User: One phenylalanine on this target seems to draw in all three helices of a 71-residue minibinder. The target is the HTH luxR-type domain-containing protein from Bacteroidota.
Target sequence: MPAIKFSDIASTYNEYLDTLYAYALHLGFDDHTAMDAIHDLFYKLCTQHSSLKEIDNLKFYLFRSLRNRLVDLHRTKRECLSLHLMGEHEGVDLPFQLNVTVEDELIDKEEAEKIREKVENVLSRLTPRQREVIYLRYLQGCSYEEISEIMCMSVAGSRNLVSRSIAKLRVASLATFTIFLMVH
Starting binder: MSKKDKSKSSDEEEEKKLIKILEKASGDKGSEVVNAYKNFLKDLDDPENINESFIDKLIDVFKMAIKYQKK
Which phenylalanine is it, and what surrounds it?

Model: It is the target's F177. Binder residues L22 (helix 1), V33 and Y37 (helix 2), and V61, F62 and A65 (helix 3) all rest against it. Charged pairs flank this greasy centre: the target's R170 faces the binder's E15 and D45, and the target's D104 and E111 face K63 and K70. Further out, the binder's F54 sits among the target's L123, I134, Y138, L139 and L169. Nothing here was measured in a laboratory; the structures and the effects on binding are all computed predictions. The starting design is the first template, and a candidate replaces it only if it is predicted to bind better.

User: Take D45Y + I66H first, one substitution in helix 2 and one in helix 3. What happens?

Model: D45Y + I66H is predicted to weaken binding, so the template stays. D45 forms a salt bridge with the target's R170; Y45 offers a hydrogen bond and contact instead. I66 touches the target's E111, I115 and F180, while H66 gains a hydrogen bond to E111 but loses I115. Giving up the negative charge opposite R170 may be part of the cost, though the two changes can't be separated.

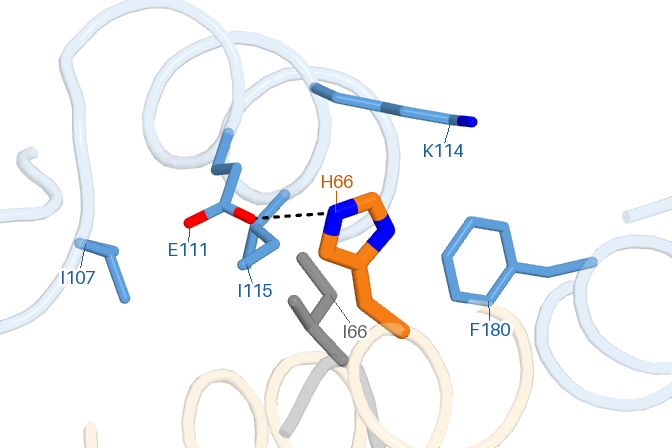
I66H on the binder, with the old side chain gray, the new one orange and target residues including E111, I115 and F180 blue. Here and below, any dashes link polar atoms that lie close in one sampled model; the text goes by what most predictions agree on, which may be fewer bonds.

User: And L44F + F54I + F62M + Q69E, against that same template?

Model: This candidate is also predicted to weaken binding, and it is dropped. F62 in helix 3 lies against the target's I115, K118, V119, T176, F177 and F180; M62 keeps only K118 and V119 and adds S173. I54 loses L123 and L139. F44 gives up L169 and the backbone hydrogen bond to Y138, and E69 loses Q69's hydrogen bonds to the backbone of F180 and L181. A likely contributor is the loss of the broad aromatic ring at 62, but four substitutions share the result.

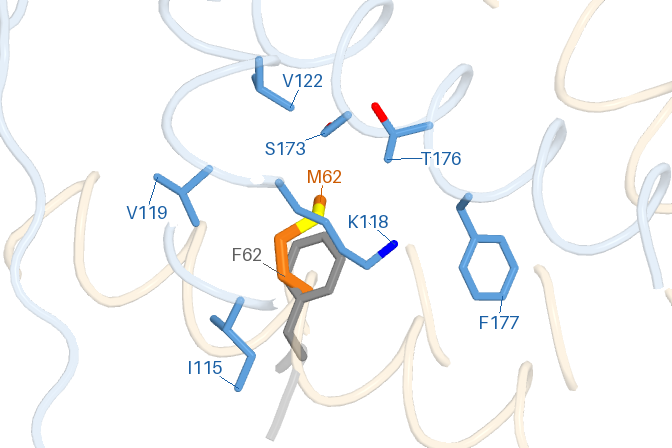
F62M on the binder, beside target residues including K118, V119, T176 and F177.

User: What about S2T + E48Q, at the start of helix 1 and in a loop?

Model: S2T + E48Q is predicted to leave binding about the same, and the template is kept. Neither position has a lasting contact with the target before or after, which probably explains why so little changes.

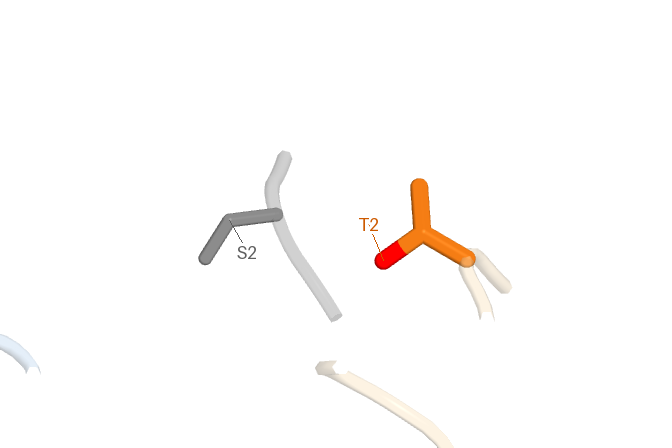
S2T, with the old binder laid onto the new pose; no target residue is close enough to be drawn.

User: Next, D45R + I55A + V61A + Q69E?

Model: Together they are predicted to weaken binding severely, so the template holds. The model gives no trustworthy placement for this candidate, so there are no new contacts to compare. In the template, D45 pairs with the target's R170, I55 meets L98, V100 and L123, V61 meets F177, and Q69 bonds to the backbone of F180 and L181. One plausible factor is that D45R would set a positive charge where a negative one faced R170.

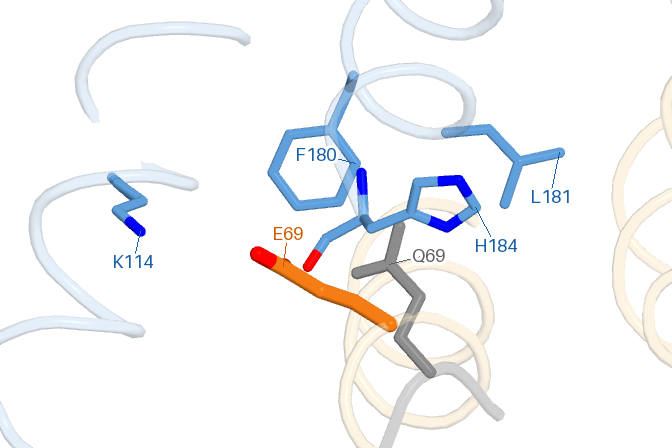
Q69E, with the variant laid onto the earlier design's pose, near the target's F180, L181 and H184.

User: Does K4R + I21V in helix 1 matter?

Model: K4R + I21V is predicted to make no real difference, and the template is unchanged. K4 has a hydrogen bond to the target's N160; R4 leaves it and lies against R164. Position 21 has only a glancing contact with T178, and V21 adds another with M182. Both substitutions are conservative in charge or greasiness, which may be why the result is flat.

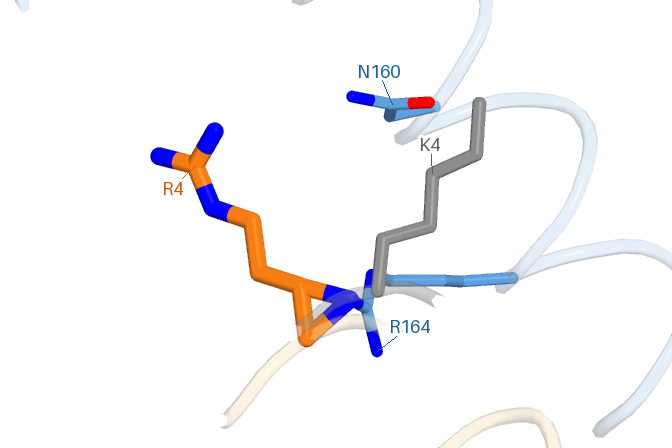
K4R, with the old binder laid onto the new pose, near the target's N160 and R164.

User: Then D11S + I19T + D45L + F62L?

Model: That set is predicted to weaken binding by a wide margin, and it isn't adopted. L62 keeps the target's I115, K118 and F177 but loses V119, T176 and F180. L45 still touches R170 without the salt bridge, T19 only grazes L174, and S11 is left with faint contact at A167 and V171. Loss of both the ring at 62 and the charge at 45 may add up, though no single change can be blamed.

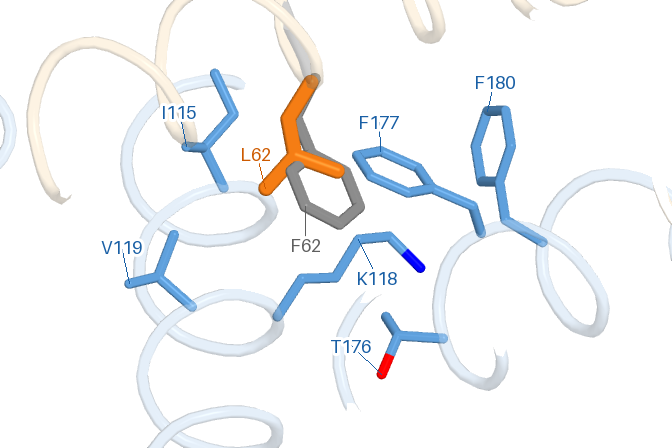
F62L on the binder, among the target's I115, K118, V119, T176, F177 and F180.

User: How does I19L + I66L do, in helices 1 and 3?

Model: I19L + I66L is predicted to strengthen binding, and it becomes the new template. L19 still meets the target's L174, as I19 did. L66 keeps E111 and F180 but drops I115. Elsewhere, K4 reaches R164, K8 reaches S163 and D11 reaches V171. These small shifts don't clearly account for the gain, and the pair can't be split.

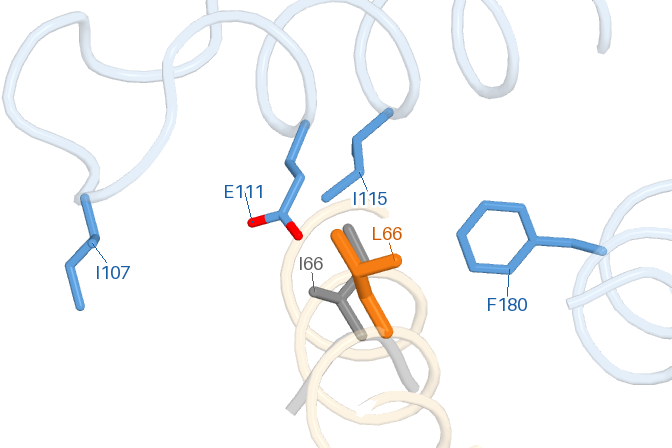
I66L on the binder, near the target's E111, I115 and F180.

User: On that new template, what does K8A + S26L + Y37F + Q69L do?

Model: The four together are predicted to strengthen binding again, so all are carried forward. Y37 loses its hydrogen bonds to S173 and to the backbone of R170 and L174, yet F37 still rests on S173, L174 and F177. A8 gives up a hydrogen bond to S163, and L26 gains a faint contact with L181. L69 trades Q69's backbone hydrogen bonds for contact with F180 and L181, keeping H184. Greasy L69 probably suits that greasy pair, but the credit belongs to the group.

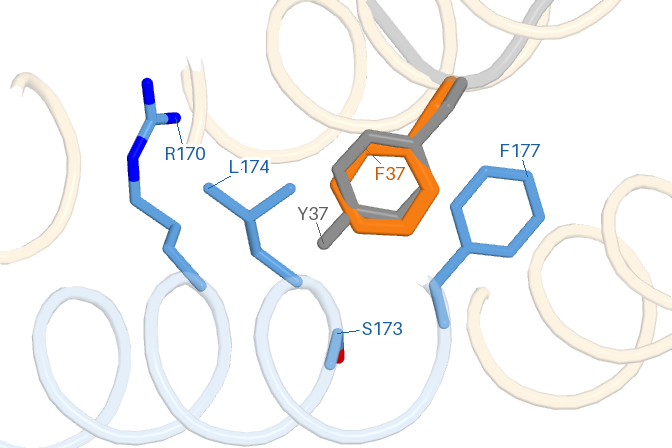
Y37F on the binder, near the target's R170, S173, L174 and F177.

User: Now E12N + F54P?

Model: E12N + F54P is predicted to leave binding roughly level, and the template stays. Position 12 has no lasting contact either way. P54, at helix 3, keeps the target's Y138 and L169 but loses L123, I134 and L139. New contacts appear elsewhere, including F40 with S173 and L22 with M182; whether they compensate is unclear.

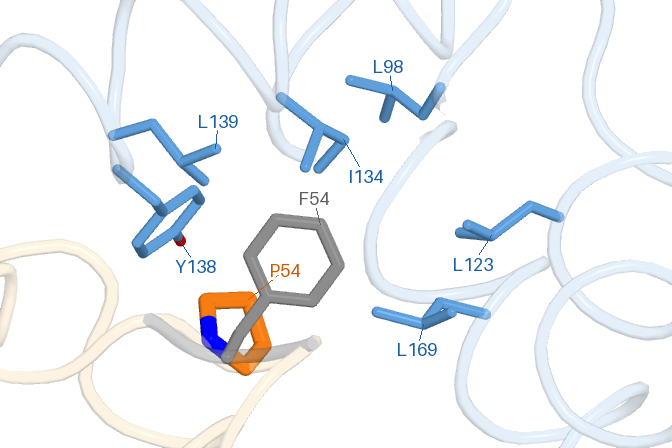
F54P on the binder, among target residues including L123, I134, Y138 and L169.

User: And F54P again, this time with D11V?

Model: D11V + F54P is likewise predicted to change binding little, so nothing is carried forward. Here P54 keeps only Y138, and V11 loses D11's contact with A167. L22 gains L181 and M182, while E15 gains L174 but no longer lies against R170. The contacts alone would suggest a loss, so they don't explain the level result.

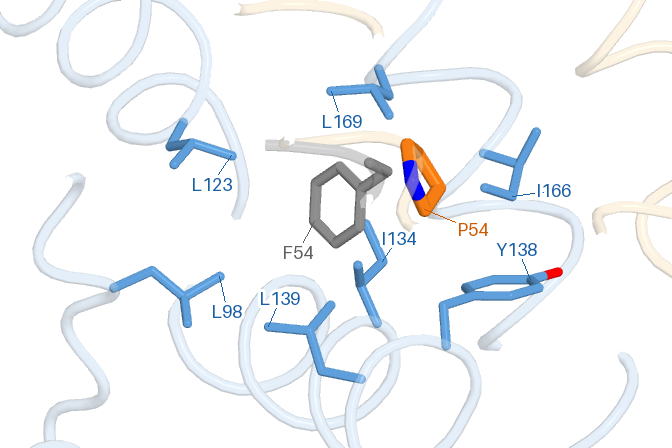
F54P on the binder in the second pairing, near target residues including L123, Y138 and L169.

User: What of L19Y + I59Q + F62H + A65V?

Model: It is predicted to weaken binding drastically, and the template remains. Again the modelled placement is too uncertain to read new contacts from. In the template, L19 meets the target's L174, I59 meets V100, V102 and V119, F62 spans I115 to F180, and A65 meets F177, F180 and L181. Polar Q59 and H62 are probably poor replacements on such a greasy surface.

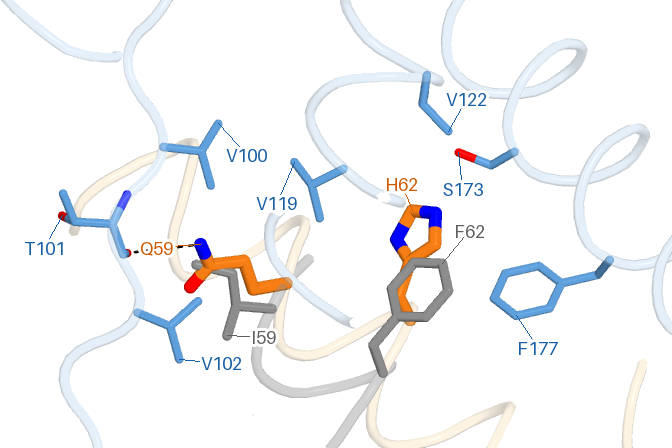
F62H and I59Q on the binder, near target residues including V100, V102, V119 and F177.

User: Does A8P + F37S fare differently?

Model: A8P + F37S is predicted to keep binding about where it was, and it isn't taken up. S37 holds on to F177 but loses S173 and L174. P8 settles against R164, and L41 and E15 both gain L174, while L22 and V33 lose F177. Given how much F37 gives up, the contacts don't make the small effect obvious.

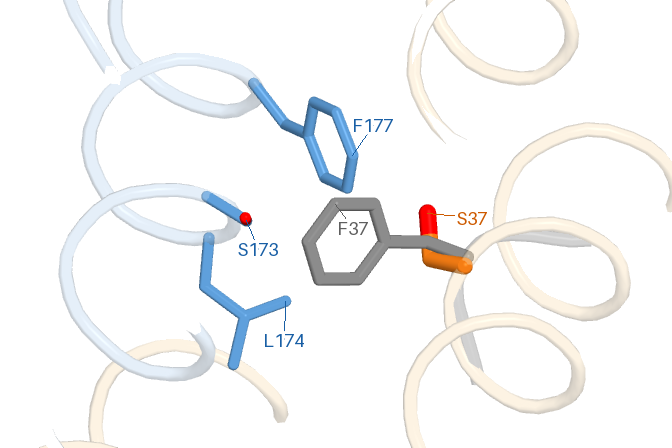
F37S on the binder, near the target's S173, L174 and F177.

User: And D11I + L69Y?

Model: D11I + L69Y is predicted to weaken binding, leaving the template in place. I11 keeps A167 and adds V171. Y69 keeps L181 and H184 but loses F180, and A65 and Y68 both lose L181. The bulkier, more polar tyrosine may fit this end of helix 3 less well, though I11 changes alongside it.

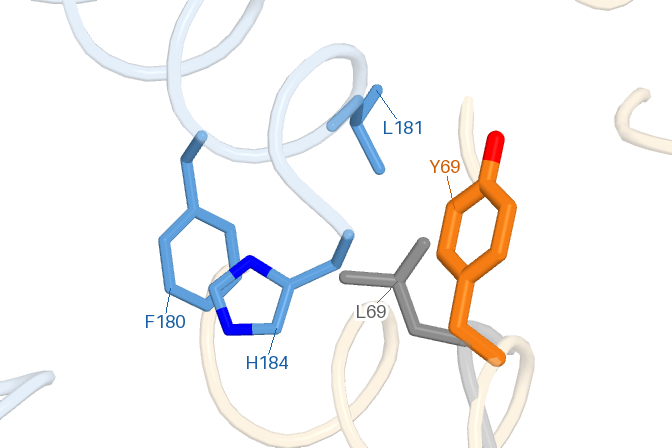
L69Y on the binder, near the target's F180, L181 and H184.

User: Try K4A + S9K + L18A + D45E.

Model: The combination is predicted to have little effect on binding, so the template stands. A4 removes a positive charge close to the target's R164, and position 9 has no lasting contact. A18 loses A175 and only skims L174, while E45 has just a light contact with R170. E45 does keep the negative charge facing R170, which may help limit the damage.

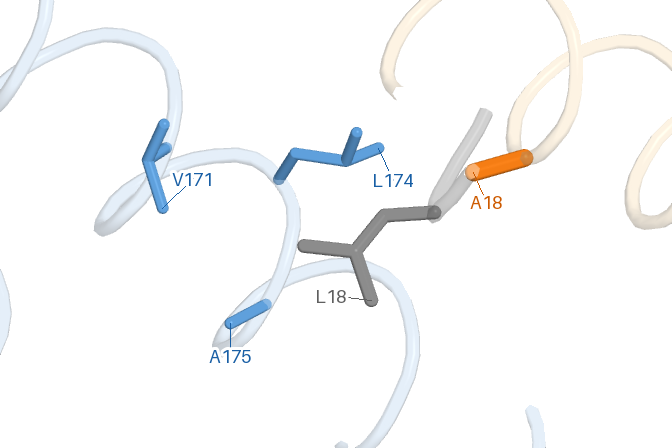
L18A on the binder, near the target's V171, L174 and A175.

User: How about E14N + L22M + L44Q + A65M?

Model: This one is predicted to weaken binding heavily, and it is set aside. N14 loses V171, and M22 swaps T178 for L174 while keeping F177. Q44 loses both L169 and the backbone hydrogen bond to Y138, touching I166 instead. M65 keeps all its partners, F177, F180 and L181. Polar Q44 is perhaps a poor stand-in for leucine beside L169, but the four aren't separated.

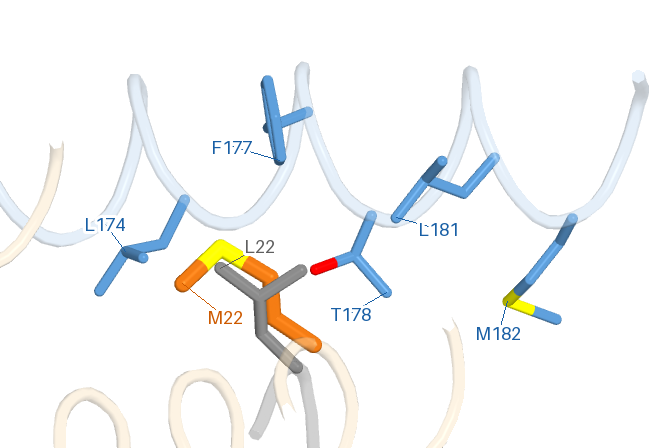
L22M on the binder, near target residues including L174, F177 and T178.

User: And K4A + L22I?

Model: K4A + L22I is predicted to leave binding much the same, so the template doesn't change. I22 keeps F177, loses T178 and picks up L174 and L181. A4 has no lasting contact. Isoleucine is as greasy as leucine, which probably helps it stand in at 22.

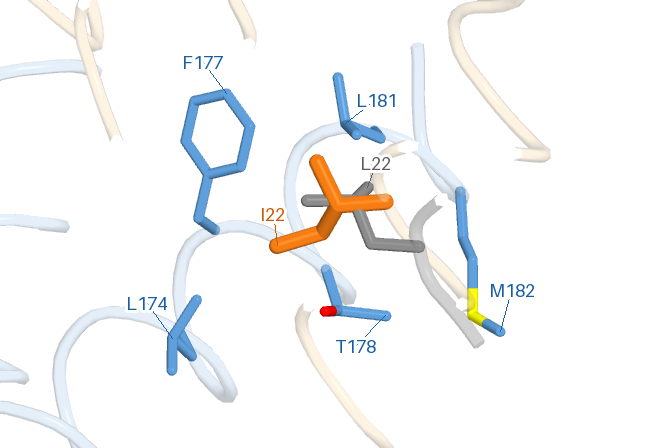
L22I on the binder, near target residues including L174, F177, T178 and L181.

User: So which design ends up best, and what does this target want from a binder?

Model: The best is the template carrying I19L + I66L and K8A + S26L + Y37F + Q69L, predicted to bind better than the start.
Final binder: MSKKDKSASSDEEEEKKLLKILEKALGDKGSEVVNAFKNFLKDLDDPENINESFIDKLIDVFKMALKYLKK

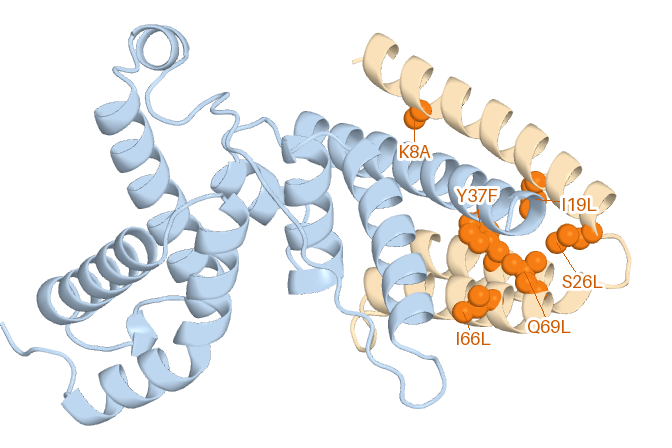
The whole final complex, target pale blue and binder pale orange, with the side chains that differ from the start as orange spheres.

The predictions favor a greasy core around the target's F177, built by L22, V33, F37, V61, F62 and A65. F62 looks most demanding: methionine, leucine and histidine there all appear in weakened candidates, though always with other changes. Position 22 accepts isoleucine in a level pair. Leucine is favored at 19, 66 and 69, where it arrived in the improved groups; threonine or tyrosine at 19, histidine at 66, and glutamate or tyrosine at 69 came only with losses.

Position 45 wants a negative charge facing the target's R170. Aspartate serves and glutamate is tolerated, while tyrosine, arginine and leucine all sit in weakened candidates. K63 and K70 similarly answer the target's D104 and E111, though neither was varied.

Some contacts matter less than they look. F54P twice leaves predicted binding level, F37S does so alongside A8P, and position 4 tolerates arginine or alanine. What the predictions advise against is polar side chains at greasy positions such as 59 and 62, and losing the acid at 45. Most of these lessons come from grouped substitutions, so they are leads to test one at a time.